Designing a minibinder for a Sphingomonadales ATPase

The surface that the binder covers on this target, an ATPase from Sphingomonadales or possibly one domain of it, is built from helices, strands and loops. It mixes charged and polar side chains with aromatic rings.

Target sequence: MADTITAETLRFERELAAPVETVWQYLIDPELRARWFMGGPTEAREGGKLGFTFAHEDLSDDDVPNPERYAGNQGKAWSETITRIEPPHLLAFTWNDGDAGEVTIELAEAGAVRTTLTLTHAGLRGAPDAKNFGGGWGAHLAVLEKRLAGERVANFWTLHAEAEARAVAALG

The starting design, a minibinder of 79 residues: SKVEEVAEKLEEIEDKYDDYEDYDEGVDKVLELKEEVRELYAELGLEDSEEYEEIMELINEVLSEISYYVYFGYDPRRR

Backbone model:
């Protein structure tokens, strides 16, 4: 499980305790996606909209308010465009309408109840993107791992701080 | 006035930290200003004043906007 964090590209690889079809639903079903990332209206087709609503207080199983730094983001919504979709193995979408690159998520069967997920975020605009997106993806993928393993996520913001510190250290 | 003073400081922060690569530091500066105002009004016993509420609304509006850019990597000048 080796992360790549550079000023141009992020790559995360995770082995998840669920079949590919289950992990796929956690990408395209807005309610399941909201359990680890951000839910929102979803048109699961090439050119379709992938909607996101910031609701990060819902990611912690304990009552953890958003930090003051991000408190104003609660409830903000936007969407990206799906650029490629090949169910149940590949989902790619823009980030910031392409101005901050493109995210590609690939799912491969690793057994009857296990999936290898690879997330690549290419087209970063430099170290600030790598820190911010590396911290974000690292934290959200940790939540996904825990949700699929049936484990609690006591405090999302602790996972976020740890992931951001790892991203900063990698850019060193 | 104090309201005008804070508004001017917020503009200076927004002007200085106006690229996406600087927004993290911009958020830090807004949070520092917020704490300075909070401490001042607590010392004066004016935490319930309309002036304090107005100042906090100005600060929180800027904070919300800049922190949105930080988390999502959005650069409004590129749109």
């Amino acid at each position: 499980m080796a992360d790549t964090i550079t000023a141009e590209t992020l790559r995360f690889e995770r082995e998840l305790a669920a079949p590919v079809e289950t992990v796929w639903q956690y990408l395209i079903d807005p309610e399941l996606r909201a359990r680890w990332f951000m839910g929102g209206p979803t048109e699961a087709r090439e050119g379709g909209k992938l909607g996101f609503t910031f609701a990060h207080e819902d990611l912690s199983d304990d009552d953890v308010p958003n930090p003051e730094r991000y408190a104003g983001n609660q409830g903000k919504a936007w969407s990206e465009t799906i650029t490629r979709i090949e169910p149940p193995h590949l989902l790619a979408f823009t980030w910031n309408d392409g101005d901050a690159g493109e995210v590609t998520i690939e799912l491969a069967e690793a057994g009857a109840v296990r999936t290898t997920l690879t997330l690549t975020h290419a087209g970063l605009r430099g170290a600030p993107d790598a820190k911010n997106f590396g911290g974000g993806w690292g934290a959200h993928l940790a939540v996904l791992e825990k949700r699929l393993a049936g484990e609690r996520v006591a405090n999302f913001w602790t996972l976020h701080a740890e992931a951001e510190a790892r991203a900063v250290a990698a850019l060193g | 006035s104090k309201v005008e003073e804070v508004a001017e400081k917020l503009e200076e922060i927004e002007d200085k930290y106006d690229d996406y690569e600087d927004y993290d530091e911009g958020v830090d500066k807004v949070l520092e200003l917020k704490e300075e105002v909070r401490e001042l009004y607590a010392e004066l016993g004016l935490e319930d004043s309309e002036e304090y509420e107005e100042i906090m609304e100005l600060i929180n509006e800027v904070l919300s906007e800049i922190s949105y850019y930080v988390y999502f990597g959005y650069d409004p000048r590129r749109r």

The binder meets this surface with its second helix, its third helix and the loop that follows. Nothing here is measured in a laboratory: structures and effects on binding alike are computed. Each variant is made from, and compared with, the best design so far, called the working design.

Problem: What happens with K34N in the binder's second helix and S67E in its third?

Solution: The variant is predicted to bind worse and is set aside. Originally, binder K34 forms a salt bridge with target E68, and binder S67 hydrogen-bonds to the backbone of target R69. Losing the positive charge or the small hydroxyl side chain could disrupt these links, but the variant cannot be placed reliably, so its contacts are unknown.

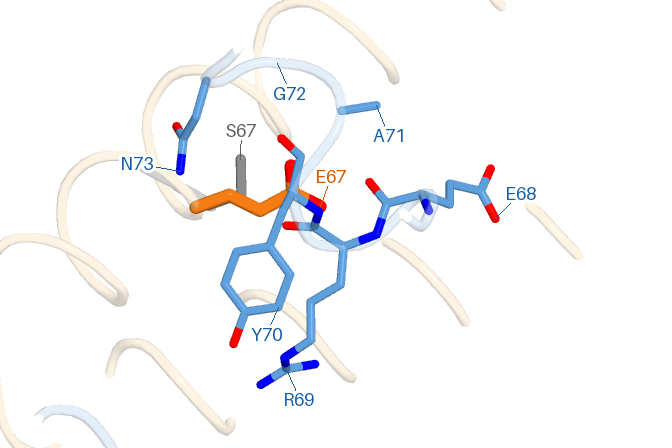
Binder change S67E near target E68, R69 and Y70, with the old side chain gray, the new one orange and target residues blue. Here and below, any dashes link polar atoms that lie close in one sampled model; the text follows the consensus of the predictions, so the two can differ.

Problem: How does the binder fare with Y68F and V70E, both in the third helix?

Solution: The modelled interface improves greatly, and this becomes the working design. Binder F68 keeps the tyrosine's contacts with target N73 and K76 and adds W78. Binder E70 retains the backbone hydrogen bond to target N132, while its carboxylate gains a salt bridge with target R69 and a hydrogen bond to target Y70, neither possible for valine. Binder Y71 also reaches target W157, and binder R78 meets target D99. Aromatic packing and charge pairing may both contribute.

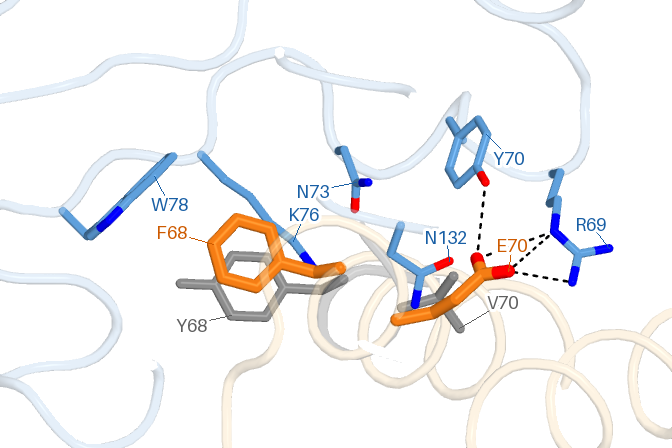
Binder changes Y68F and V70E among target R69, Y70, N73, K76, W78 and N132.

Problem: What follows from L44E in the second helix and I66Y in the third?

Solution: This variant comes out behind in the prediction. Neither position holds a lasting target contact before or after, although binder E70 loses its hydrogen bond to target Y70 amid other rearrangements. The contacts offer no clear explanation.

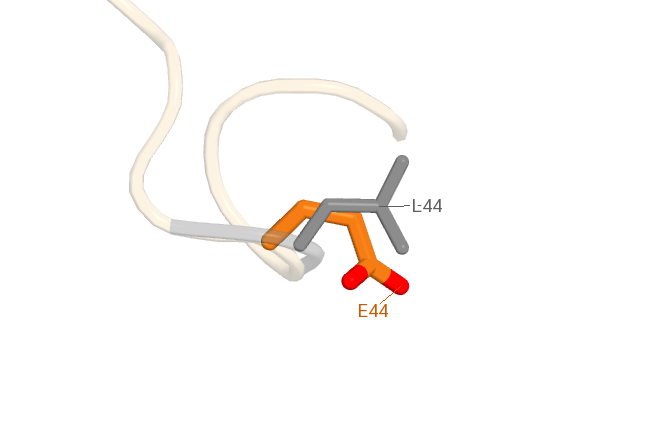
Binder change L44E, with no target residue near enough to draw.

Problem: Suppose the second helix takes R38Y and the third L63V. What is the effect?

Solution: The modelled interface deteriorates. Binder R38 pairs with target E68, whereas the neutral tyrosine finds no steady partner. Binder position 63 only grazes target E68 and R69 with either side chain. The lost salt bridge is a plausible cause, though the changes are not tested separately.

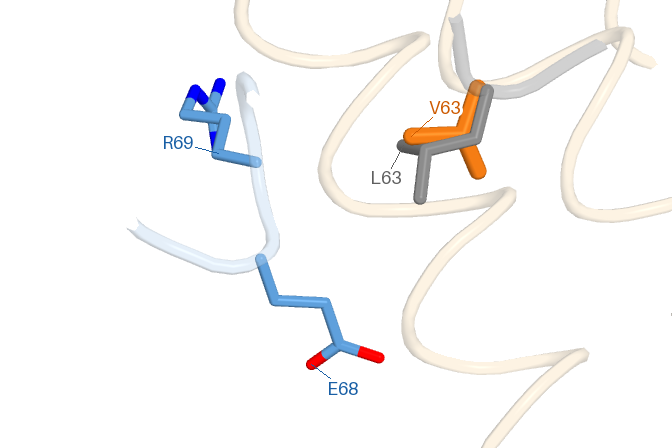
Binder change L63V beside target E68 and R69.

Problem: What do L31D in the second helix and R79Y at the binder's end do together?

Solution: The variant is predicted to bind far worse. Binder L31 rests against target E68 and R69, and aspartate trades that packing for a salt bridge to R69. At binder position 79, a salt bridge to target D97 gives way to faint contact with target A77 and W78. The new charge pair apparently cannot repay the losses.

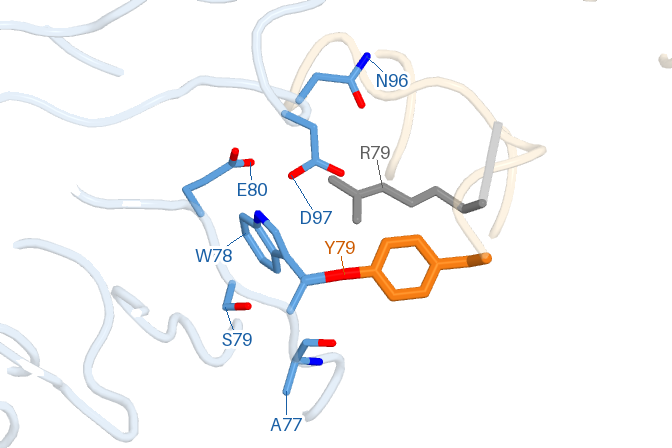
Binder change R79Y near target A77, W78 and D97.

Problem: How about K34R in the second helix, F68L in the third and R78Y in the loop?

Solution: The prediction puts this variant far behind. Binder R34 preserves the salt bridge to target E68, and binder L68 still touches target N73, K76 and W78, but binder position 78 lets go of target D99. Hydrogen bonds to target H56, Y70 and K76 disappear while others form. Leucine may fill the site less well than a flat ring, though any of the changes could be responsible.

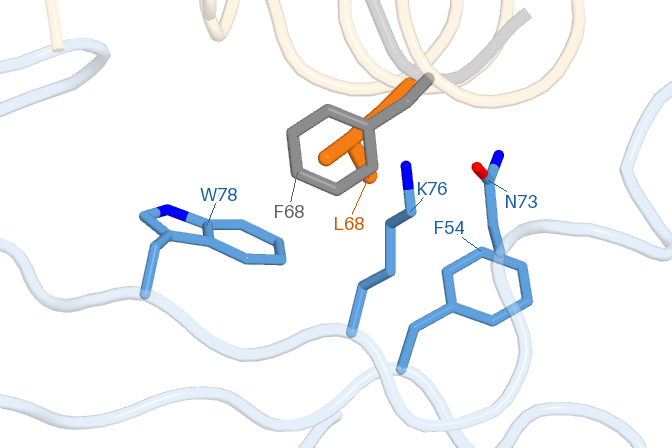
Binder change F68L with target F54, N73, K76 and W78.

Problem: What results from Y20E and E21D in the second helix, with Y71I in the third?

Solution: The binder is predicted to bind worse. Its Y20 lies against target R125 and hydrogen-bonds to that residue's backbone, and glutamate does neither. Binder position 21 brushes target P128 either way. Binder Y71 hydrogen-bonds to target H56 and nestles among target Y70, W157 and H160, of which isoleucine keeps only Y70. Losing either binder tyrosine could be costly.

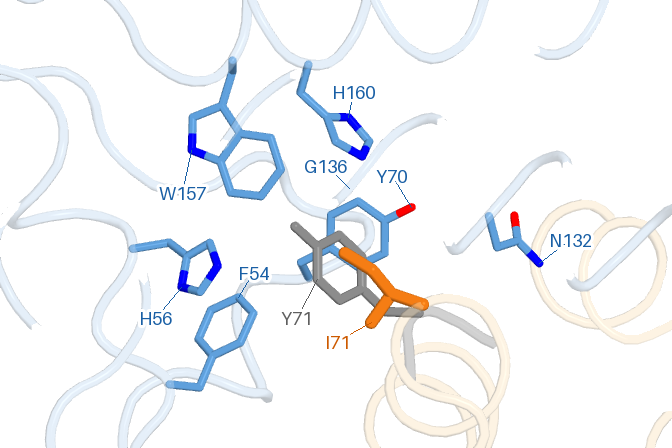
Binder change Y71I among target H56, Y70, W157 and H160.

Problem: And if Y71V in the third helix accompanies R78H in the loop?

Solution: The modelled interface deteriorates. Valine, like isoleucine, reaches only target Y70, and binder H78 keeps just a trace of the arginine's contact with target D99. Taken together, the two variants suggest that short branched side chains lack the reach and hydroxyl that suit binder position 71.

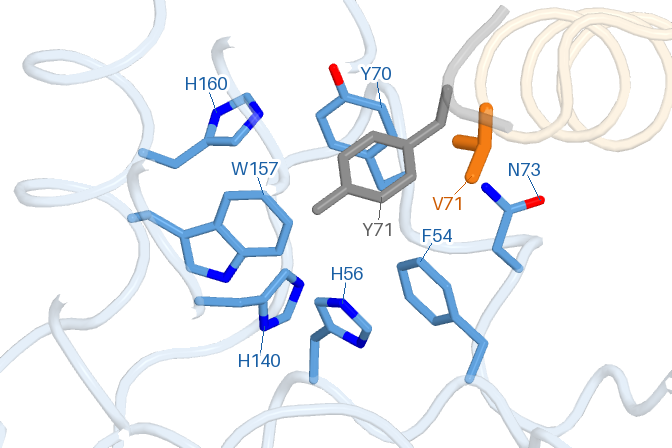
Binder change Y71V with target F54, H56, Y70, W157 and H160.

Problem: What happens when the third helix carries I66F, F68I and F72P?

Solution: The variant comes out far behind in the prediction, and the binder shifts on the target. Binder position 66 still has no steady partner, while I68 leaves target N73, K76 and W78 and merely skims F133. Binder P72 keeps target W78 and W95 and adds N96, but loses M38, F54 and the backbone hydrogen bond to W95. Proline is smaller than phenylalanine and has no amide hydrogen, so it may disturb both packing and backbone.

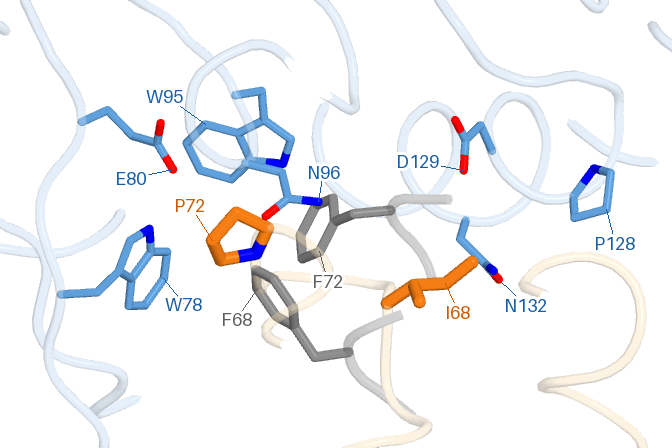
Binder changes F72P and F68I near target W78, W95 and N96, with the old binder laid onto the new pose.

Problem: How does the design respond to E35K in the second helix, with D75Q and R77K in the loop?

Solution: It is predicted to bind better, and all three changes join the working design. Binder K77 forms a salt bridge with target D99, where the arginine had no steady partner, although binder R78 gives up its own contact with D99. Binder Q75 lightly touches target R125 as well as N96, and binder position 35 stays without a lasting contact. Binder S67 gains a hydrogen bond to target N73. The new salt bridge may explain the gain, but no variant isolates it.

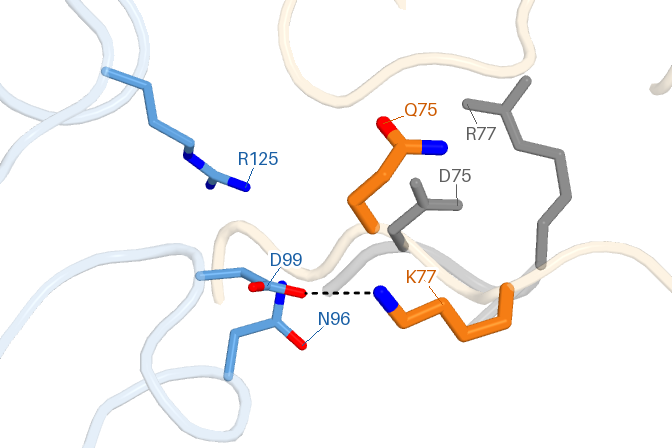
Binder changes D75Q and R77K beside target N96, D99 and R125.

Problem: What comes of V27L in the second helix, with L63I and E70K in the third?

Solution: The modelled interface deteriorates sharply. Binder L27 keeps the valine's contact with target R69, and binder I63 now leans on that arginine too. Binder K70 still hydrogen-bonds to target Y70, but swaps the salt bridge with target R69 for one with E164. This suggests that the choice of charged partner matters, and that an acid suits this spot.

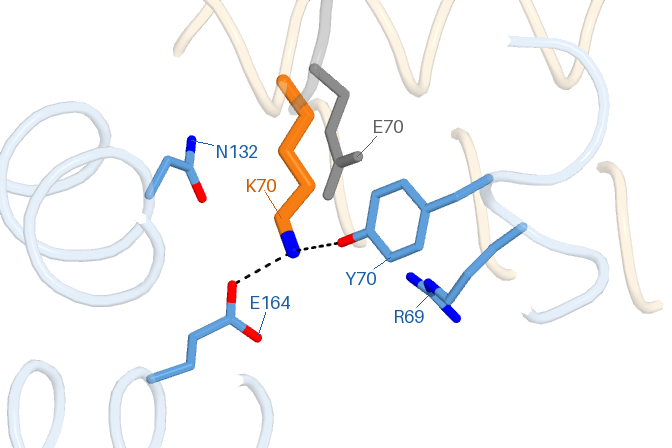
Binder change E70K with target R69, Y70, N132 and E164.

Problem: What is the effect of E21Y and R38E, both in the second helix?

Solution: In the prediction, the variant falls behind the working design. Binder E21 sits against target P128, which tyrosine hardly reaches. At binder position 38, the salt bridge to target E68 becomes a close approach of two negative charges, which probably repel.

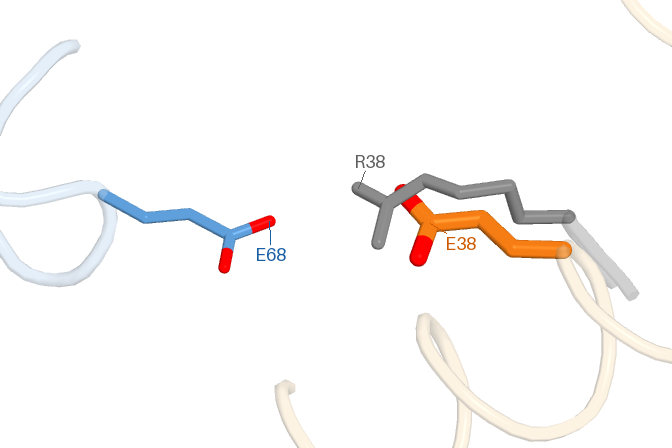
Binder change R38E next to target E68.

Problem: Where do V27R in the second helix and E70V in the third leave the design?

Solution: It is predicted to bind far worse. Binder R27 keeps contact with target R69 and hydrogen-bonds to target Y70, but brings positive charge close to target R69 and K131. Binder V70 retains only the backbone bond to target N132. Binder D24 and D28 also lose their salt bridges to R69, so the likely cause is the collapse of charge pairing around that target arginine.

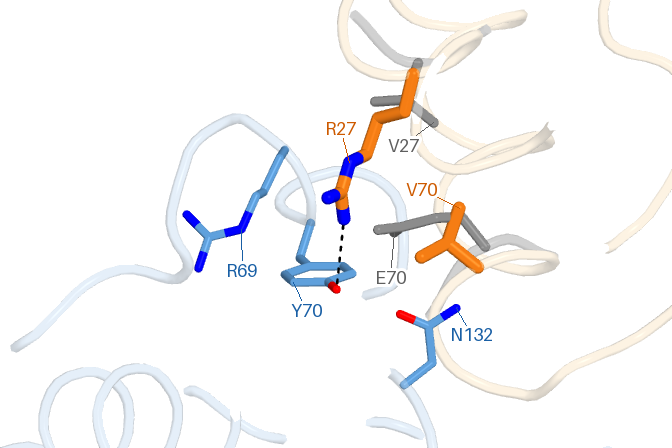
Binder changes E70V and V27R near target R69, Y70 and N132.

Problem: How do L63Y and F68H, both in the third helix, turn out?

Solution: The variant comes out far behind in the prediction. In the working design, binder L63 grazes target E68 and R69, and binder F68 lies against target N73, K76 and W78. Added bulk at 63 or a more polar ring at 68 might fit poorly, but there is no trustworthy pose to check.

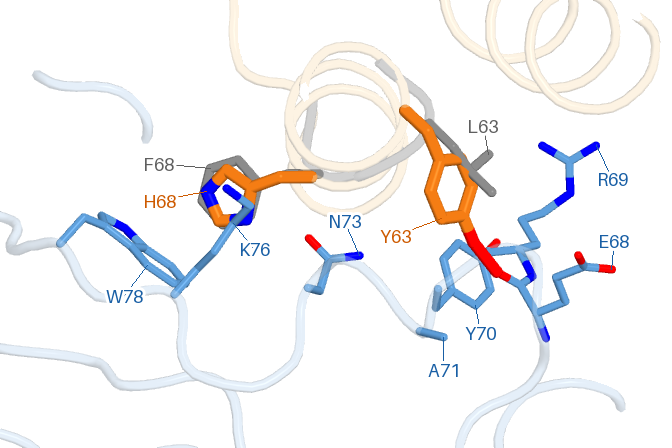
Binder changes F68H and L63Y with target E68, R69, N73, K76 and W78.

Problem: What about D22N and V27R in the second helix, with Q75Y in the loop?

Solution: This combination is predicted to bind far worse. Beforehand, binder D22 has no steady partner, V27 rests on target R69, and binder Q75 brushes target N96 and R125. The variant's placement is too uncertain to read contacts from, although repulsion between binder R27 and target R69 would fit the earlier V27R variant.

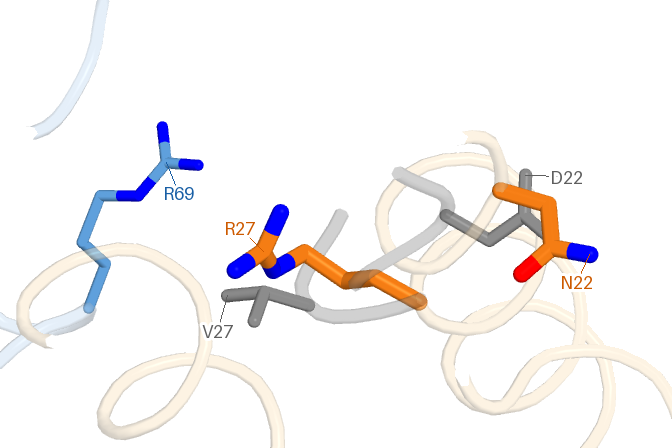
Binder changes V27R and D22N with target R69.

The best design overall carries Y68F, V70E, E35K, D75Q and R77K. It is predicted to bind far better than the start, and its interface is modelled with confidence.

Final sequence: SKVEEVAEKLEEIEDKYDDYEDYDEGVDKVLELKKEVRELYAELGLEDSEEYEEIMELINEVLSEISFYEYFGYQPKRR

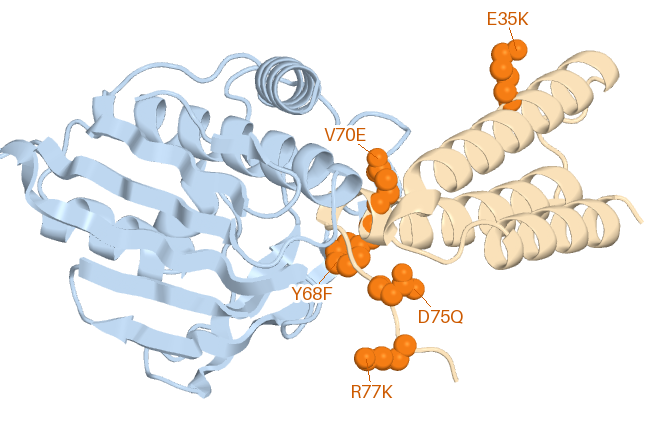
The whole final complex, with the target pale blue, the binder pale orange and side chains that differ from the start as orange spheres.

The predictions favor a binder that matches the neighboring opposite charges of target E68 and R69. That means basic side chains at binder positions 34 and 38, acids at 24, 28 and 70, and nonpolar packing from V27 and L31. A small serine at binder position 67 bonds to the target backbone, binder Y20 holds target R125, and binder K77 pairs with target D99.

They also favor rings on the third helix: binder F68 against target W78, binder Y71 among target H56, Y70, W157 and H160, and binder F72 against target M38, F54, W78 and W95. They disfavor aliphatic replacements for these rings, histidine at binder position 68, proline at 72, positive charge at 27 or 70, and negative charge at 31 or 38. Because every variant combines changes, each of these preferences remains an inference.